The target is an SCP2 domain-containing protein from Candidatus Yanofskybacteria. Its site is a largely hydrophobic surface of helices and adjoining loops, bordered by charged side chains.

Target sequence: MILVIKIQRQSVTLRLKDGPKSVGETTLTINRGFDTVLITALDKLLRRNKLKKLFLNRVHILGKMKPEAVLGRVLTVFAEALNL

The starting design is a three-helix minibinder of 76 residues: MEERRRRIERVVDRGMRLFDELFEEGGVEALKEVLNLFIGLYRILTRMSGSSPRYEDVMEVIKEVIRRLREEIRRQ

The predicted pose of the binder on its target:
């Protein structure tokens, strides 16, 4: 199963894919307190899809990684670490 | 074992270089934001990785980044 993180100007979409199928998706607005919102949304998405049994194999980051993005750099490192 | 540790260290080192750039732009507050995000990721993966060795490497990276960020923030 793959987590796709699509980064846009003011939003981030989290999508879980099982092969070609999207099995879960949520879109978040980037604003004040976004780090807490992101972590909560990711946790909820993974729990809703019972990922404890199916192991997240890979994270793909799509779209432009913005330098103002504390988020973009954190997700880059997270994706690299998960893809080890 | 030595190769696994080298892979982990390479990712941590690259990460810390990226976060040093954030520090230059936003000071210690930028590092605190990074730290909070990594703590959150650690908590999520702890729930996911309860019995799976698949997440050992990513958990090691996250723990080491957290450790280094705390040290860096202390120095400021």
């Amino acid at each position: 199963m793959i987590l796709v993180i699509k980064i846009q100007r003011q939003s981030v979409t989290l999508r879980l894919k099982d092969g070609p199928k999207s099995v879960g998706e949520t879109t978040l607005t980037i604003n004040r307190g976004f780090d807490t919102v992101l972590i909560t949304a990711l946790d909820k998405l993974l729990r809703r899809n019972k990922l404890k049994k199916l192991f997240l194999n890979r994270v793909h980051i799509l779209g432009k990684m913005k330098p103002e993005a504390v988020l973009g750099r954190v997700l880059t490192v997270f994706a690299e670490a998960l893809n080890l | 074992m030595e190769e696994r540790r080298r892979r982990i260290e390479r990712v941590v080192d690259r990460g810390m270089r990226l976060f040093d750039e954030l520090f230059e732009e936003g000071g210690v507050e930028a590092l605190k934001e990074v730290l909070n995000l990594f703590i959150g990721l650690y908590r999520i993966l702890t729930r996911m990785s309860g019995s799976s060795p698949r997440y050992e490497d990513v958990m090691e990276v996250i723990k080491e980044v957290i450790r280094r960020l705390r040290e860096e923030i202390r120095r400021q």

All structures and outcomes here come from computation, not laboratory measurement. Each mutant is built on and compared with the template, meaning the best design so far.

## Mutant 1

Q: Binder Gly15, in helix 1, only grazes target Val77. Binder Arg54, in helix 3, rests on target Phe55 and hydrogen-bonds to Asn57. What does G15I+R54K do?

A: The modelled interaction gets weaker, so the template stays. Ile15 reaches target Glu80 and Ala81, while binder Val11 loses Ala81. Lys54 bonds to the backbone of target Asn57 but leaves Phe55. Either crowding in helix 1 or the lost aromatic contact could be responsible.

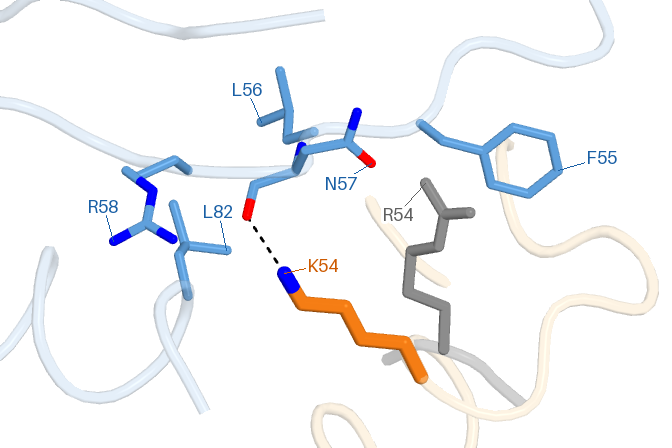
R54K beside target Phe55, Leu56 and Asn57, with the old side chain gray, the new one orange and target residues blue. Only one of the repeated predictions is pictured each time, with dashes for its possible hydrogen bonds; the description keeps to bonds found in a majority of the models.

## Mutant 2

Q: Binder Glu21 forms a salt bridge with target Arg73, and binder Leu37, in helix 2, touches target Asp35, Leu71 and Val74. How does E21R+L37Q fare?

A: Predicted affinity is about the same, and neither replacement is kept. Arg21 hardly meets target Arg73, and Gln37 retains only Val74. New contacts elsewhere, including binder Leu18 with target Thr76, may compensate, or the salt bridge may contribute little.

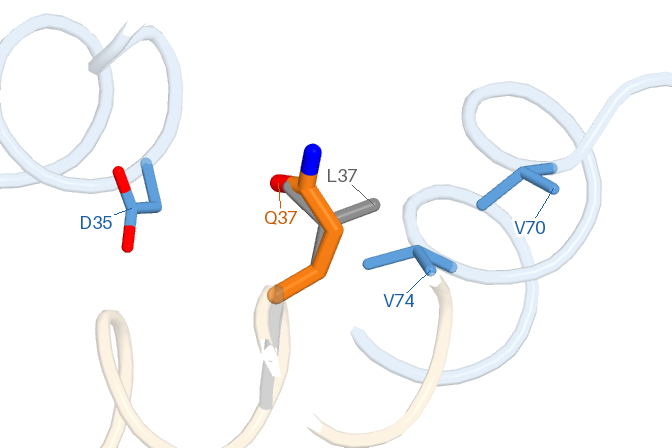
L37Q near target Asp35, Val70 and Val74, with the old binder laid onto the new pose.

## Mutant 3

Q: Met48, in a binder loop, lies against target Leu46. What follows from M48L?

A: The mutant ties in silico, leaving the template unchanged. Leu48 also meets target Leu46, which suggests that either aliphatic side chain can cover this hydrophobic spot.

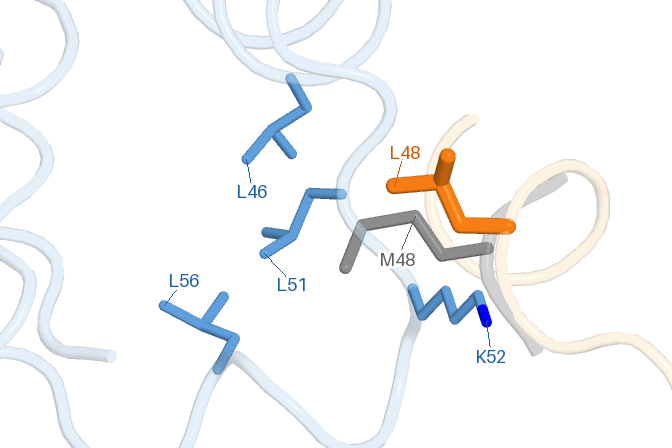
M48L among target Leu46, Leu51, Lys52 and Leu56.

## Mutant 4

Q: Binder Leu22, in helix 1, contacts target Val70 and Arg73. Binder Leu41, in helix 2, contacts target Ile39 and Phe78. What happens with L22F+L41T?

A: This is a large predicted loss, and the pair is dropped. The binder cannot be placed reliably, so its new contacts are unknown. Phenylalanine may crowd its neighbours, or the small, polar threonine may leave hydrophobic surface uncovered.

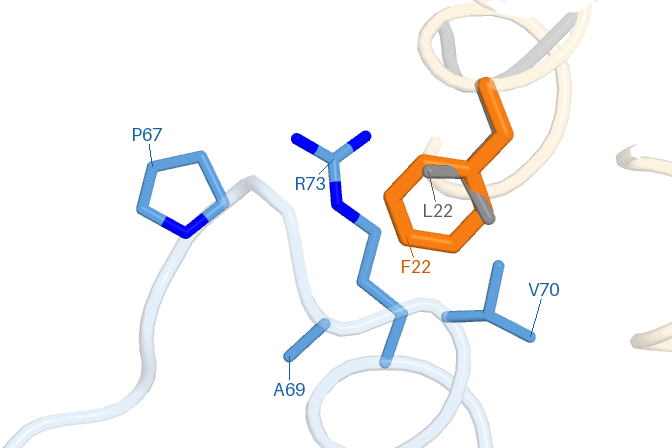
L22F near target Val70 and Arg73, with the mutant laid onto the template's pose.

## Mutant 5

Q: Binder Leu41 covers target Ile39 and Phe78, while binder Arg54 engages target Phe55 and Asn57. What is the effect of L41A+R54N?

A: Predicted affinity decreases sharply, and the template stands. Again no trustworthy pose emerges. This mutant and the previous one both shrink Leu41, hinting that its bulk matters, although neither changes it alone.

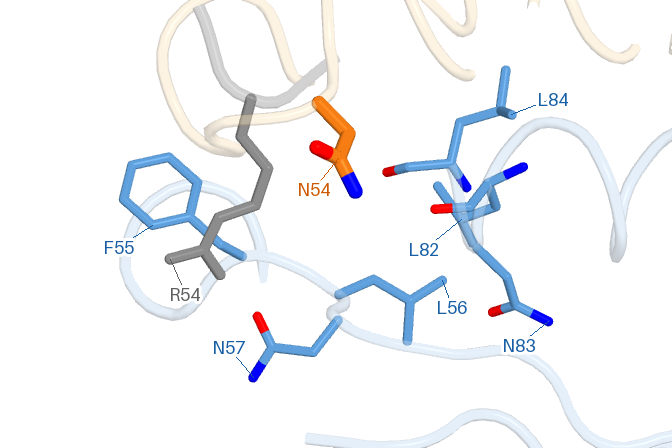
R54N near target Phe55, Leu56 and Asn57, with the mutant superposed on the template's pose.

## Mutant 6

Q: In helix 2, binder Glu33 touches target Val70, and binder Leu37 meets target Asp35, Leu71 and Val74. How does E33M+L37V compare?

A: The modelled interaction holds level, and the pair is not adopted. Met33 only brushes the target, while Val37 keeps target Asp35 and Val74 and trades Leu71 for Ile39. One hydrophobic contact plausibly substitutes for another.

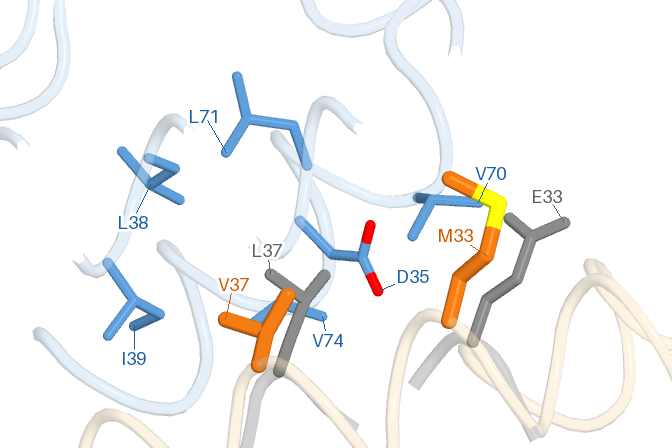
E33M+L37V with target Asp35, Ile39, Val70, Leu71 and Val74.

## Mutant 7

Q: Binder Val58, in helix 3, sits against target Phe78, Ala81 and Leu82. What does V58K do?

A: Predicted affinity increases, and this mutant becomes the template. Lys58 gives up target Phe78 but keeps Ala81 and Leu82, adding hydrogen bonds to the backbone of Leu82 and Leu84. Lysine probably suits the target's C-terminal end because its carbon chain preserves packing while its amino group reaches exposed backbone oxygens.

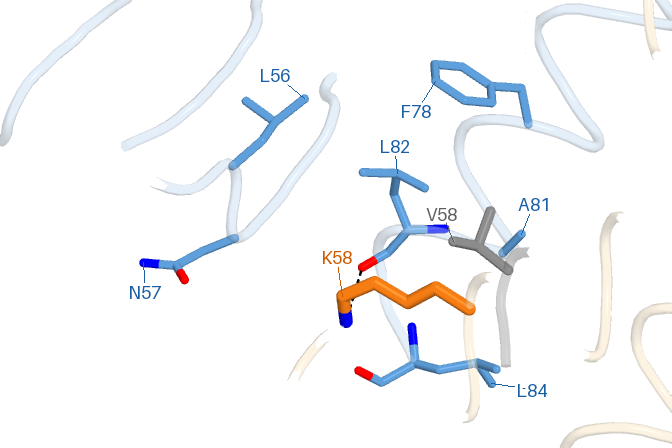
V58K with target Phe78, Ala81, Leu82 and Leu84.

## Mutant 8

Q: Binder Asp57, also in helix 3, makes glancing contact with target Leu84. What comes of D57E?

A: It is an equivalent predicted binder, so Asp57 stays. The longer Glu57 settles against target Leu84, but this contact at the chain's end apparently adds little.

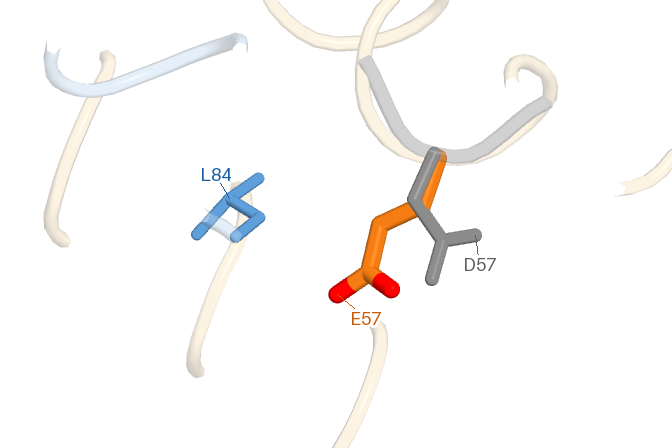
D57E next to target Leu84.

## Mutant 9

Q: Binder Glu33 now lies near the like-charged target Asp35, and binder Leu41 still covers target Ile39 and Phe78. How does E33F+L41Y perform?

A: It underperforms in silico and is set aside. Phe33 contacts target Phe34, Asp35 and Leu71. Tyr41 keeps target Phe78 but exchanges Ile39 for Leu42 and Leu82. Meanwhile, binder Phe19 loses target Arg73 and Val74, so the added rings may shift the binder at the expense of existing packing.

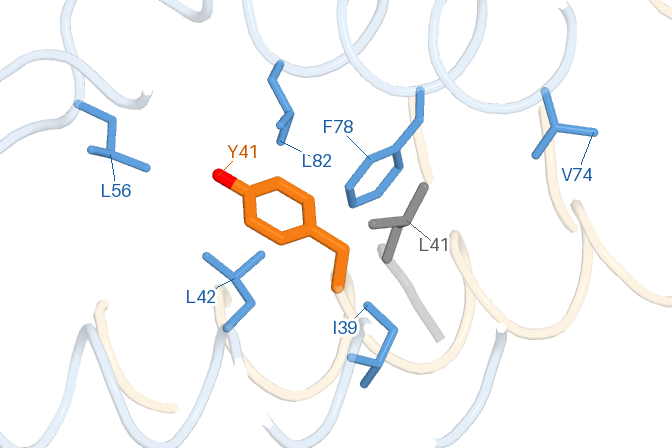
L41Y among target Ile39, Leu42, Phe78 and Leu82.

## Mutant 10

Q: Binder Glu33 remains near target Asp35, while binder Leu37 touches target Asp35, Ile39, Leu71 and Val74. What results from E33K+L37Q?

A: The modelled interaction gets much stronger, and both replacements enter the template. Lys33 rests on target Val70, and the like-charge pairing disappears. Gln37 preserves leucine's contacts and hydrogen-bonds to target Asp35.

A positive charge and a hydrogen-bond donor plausibly suit this acidic edge together. Neither earns sole credit, since L37Q in mutant 2 and removal of Glu33 in mutants 6 and 9 bring no predicted gain in those combinations.

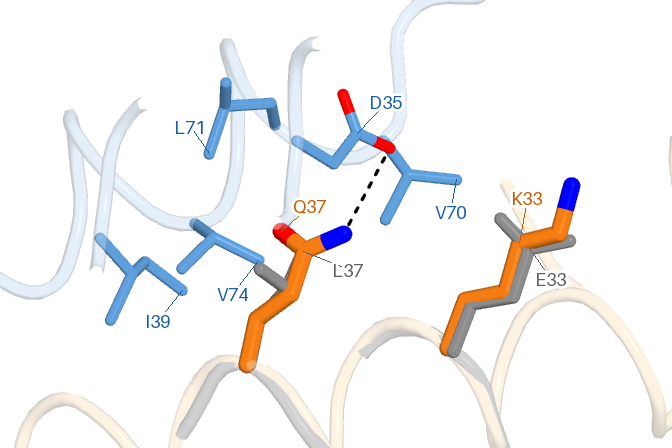
E33K+L37Q with target Asp35, Ile39, Val70, Leu71 and Val74.

## Mutant 11

Q: Binder Leu22 lies against target Glu68, Val70 and Arg73. What is the effect of L22G?

A: The mutant is a poorer predicted binder, so leucine stays. Gly22 scarcely reaches target Arg73, and binder Gln37 loses target Leu71. Missing side-chain packing is the likely cost, and glycine may also loosen helix 1.

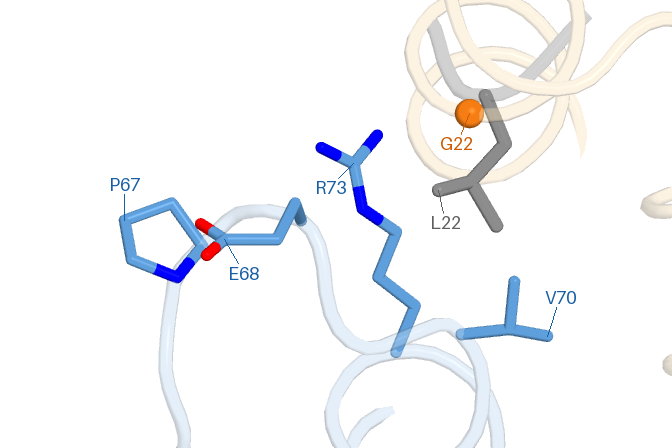
L22G opposite target Pro67, Glu68, Val70 and Arg73.

## Mutant 12

Q: Binder Lys58 touches target Phe55, Ala81 and Leu82 and bonds to the backbone of Leu82 and Leu84. What happens with K58A?

A: Predicted affinity decreases, and lysine is retained. Ala58 still meets target Ala81 and Leu82, but the hydrogen bonds and the Phe55 contact vanish. This supports the idea that lysine's reach and charged tip matter.

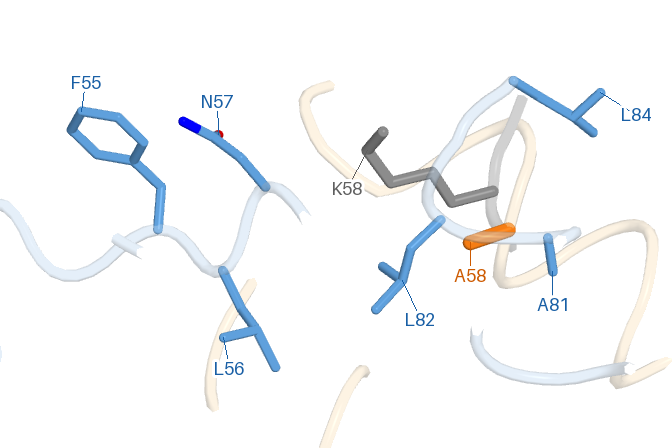
K58A beside target Phe55, Ala81, Leu82 and Leu84.

## Mutant 13

Q: In helix 2, binder Phe38 covers target Val74 and Val77, and binder Ile44 meets target Leu42 and Asp43. How does F38Y+I44L fare?

A: The modelled interaction gets much weaker, and both replacements are discarded. Each keeps the old contacts, with Tyr38 adding hydrogen bonds to the backbone of target Val74 and Phe78, and Leu44 adding target Leu46. However, binder Phe19 loses target Val74, while binder Gln37 loses target Leu71 and shifts its bond from Asp35's side chain to its backbone. A hydroxyl in this hydrophobic patch may disturb its surroundings, though I44L could also contribute.

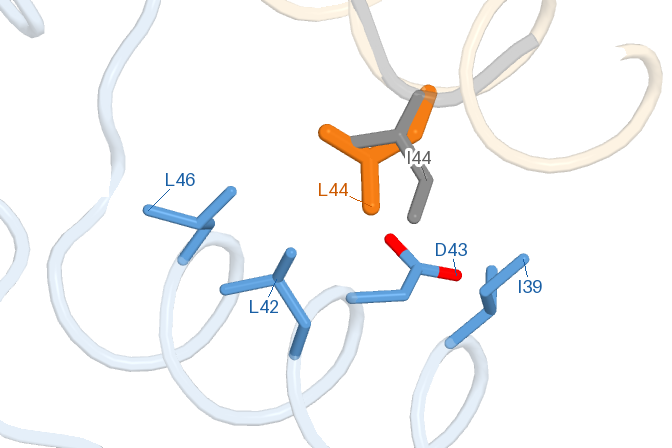
I44L with target Ile39, Leu42, Asp43 and Leu46.

## Mutant 14

Q: In helix 1, the backbone of binder Leu18 hydrogen-bonds to target Arg73, and binder Leu22 contacts target Glu68, Val70 and Arg73. What does L18W+L22N do?

A: The result is a predicted loss, leaving the template in place. Trp18 leans on target Arg73, Asn22 finds no lasting partner, and binder Gln37 loses target Ile39 and Leu71. As with glycine, lost packing at position 22 is a plausible cause, but tryptophan's share is unknown.

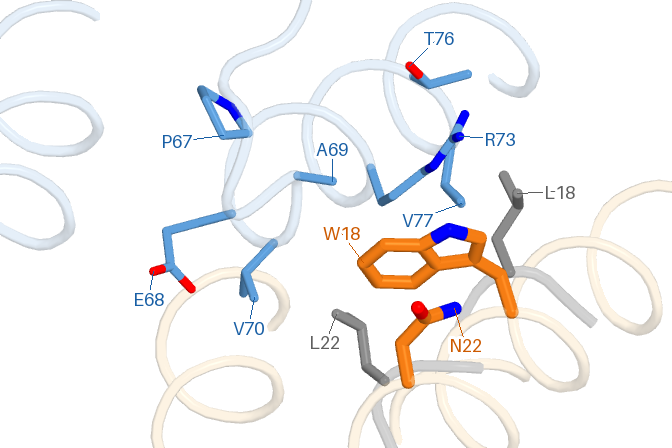
L18W+L22N facing target Glu68, Val70, Arg73, Thr76 and Val77.

## Mutant 15

Q: Binder Lys58 spans target Phe55, Ala81 and Leu82, bonding to the backbone of Leu82 and Leu84. What follows from K58H?

A: This is a far poorer predicted binder and is not carried forward. His58 keeps target Ala81 and Leu82, including the Leu82 bond, but loses Phe55 and Leu84. A shorter, mostly neutral ring probably cannot mimic lysine. The contacts do not explain why it fares worse than alanine.

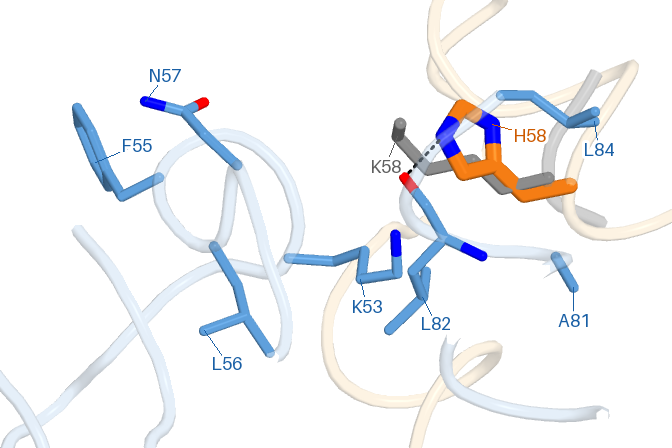
K58H near target Phe55, Ala81, Leu82 and Leu84.

## Mutant 16

Q: Binder Met48 now sits among target Leu46, Leu51 and Leu56, and binder Arg54 rests on target Phe55. How does M48Y+R54Y compare?

A: It underperforms in silico, so the template holds. Tyr48 hydrogen-bonds to target Asp43 and touches Leu46 and Arg47, leaving Leu51 and Leu56. Tyr54 meets target Phe55 and Leu56 and bonds to the latter's backbone, while binder Lys58 loses Phe55. The new polar contacts may not repay the lost fit in the leucine cluster.

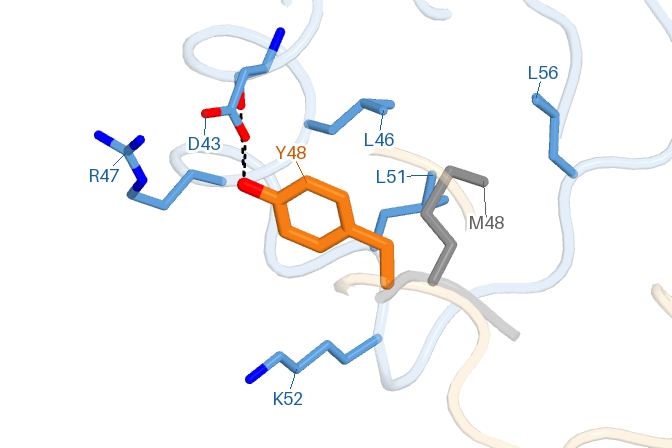
M48Y with target Asp43, Leu46, Arg47, Leu51 and Leu56.

## Mutant 17

Q: Binder Val34, in helix 2, touches target Val70 and Val74. Binder Tyr55, in helix 3, lies on target Phe55 and bonds to the backbone of Leu56. What comes of V34A+Y55I?

A: The mutant outperforms the template in silico and replaces it. Ala34 only skims the target valines, and Ile55 keeps target Phe55 without the hydrogen bond. These local contacts do not explain the predicted gain. The smaller side chains may let helix 1 resettle: binder Leu18 now meets target Thr76 and Val77, and binder Glu25 takes over from Glu21 in pairing with target Arg73.

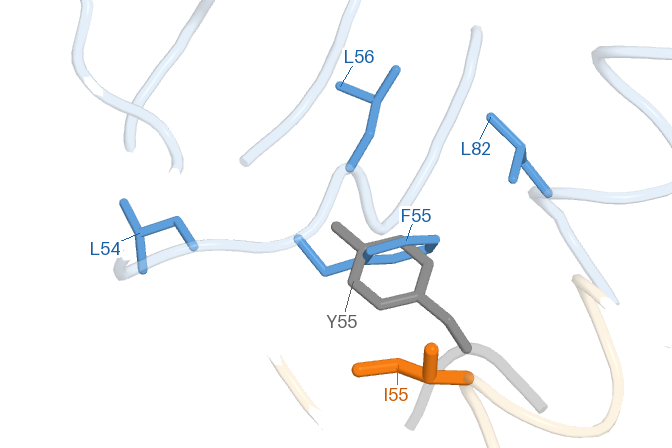
Y55I beside target Leu54, Phe55, Leu56 and Leu82.

## What the target favors

The best design carries E33K+V34A+L37Q+Y55I+V58K and is a far better predicted binder than the start, with a confidently modelled interface.

Final sequence: MEERRRRIERVVDRGMRLFDELFEEGGVEALKKALNQFIGLYRILTRMSGSSPRIEDKMEVIKEVIRRLREEIRRQ

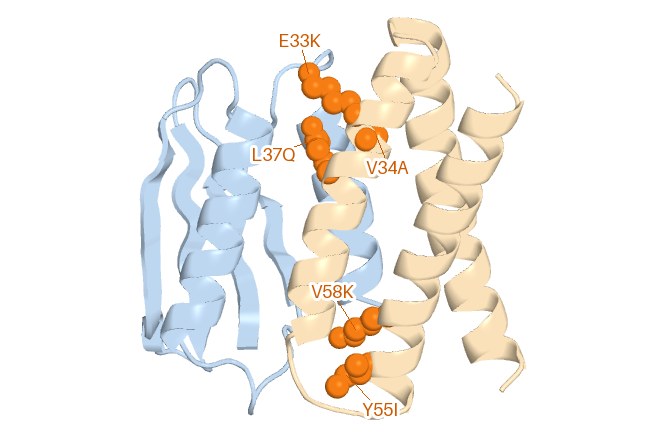
The final complex, with the target pale blue, the binder pale orange and side chains that differ from the start as orange spheres.

The predictions favor a hydrophobic centre, with binder Phe19, Phe38, Leu41, Ile44 and Leu45 covering the surface around target Ile39, Val74, Val77 and Phe78. Medium-sized aliphatic side chains suit the flanks: binder Leu22 against target Val70 and Arg73, and methionine or leucine at binder position 48 against target Leu46.

At the edges, they favor well-placed polar groups. Lysine at binder position 58, bonding to the target's C-terminal backbone, has the clearest support from single replacements. Binder Lys33 and Gln37 are favored as a pair, and in the final model they give target Asp35 a salt bridge and a hydrogen bond. Binder Ala34 and Ile55 are likewise supported only together.

The predictions disfavor glycine at binder position 22 and alanine or histidine at 58. With less certainty, because the replacements come in pairs, they also argue against shrinking Leu41 or placing tyrosine at 38, 41 or 48, where added contacts come with the loss of existing packing.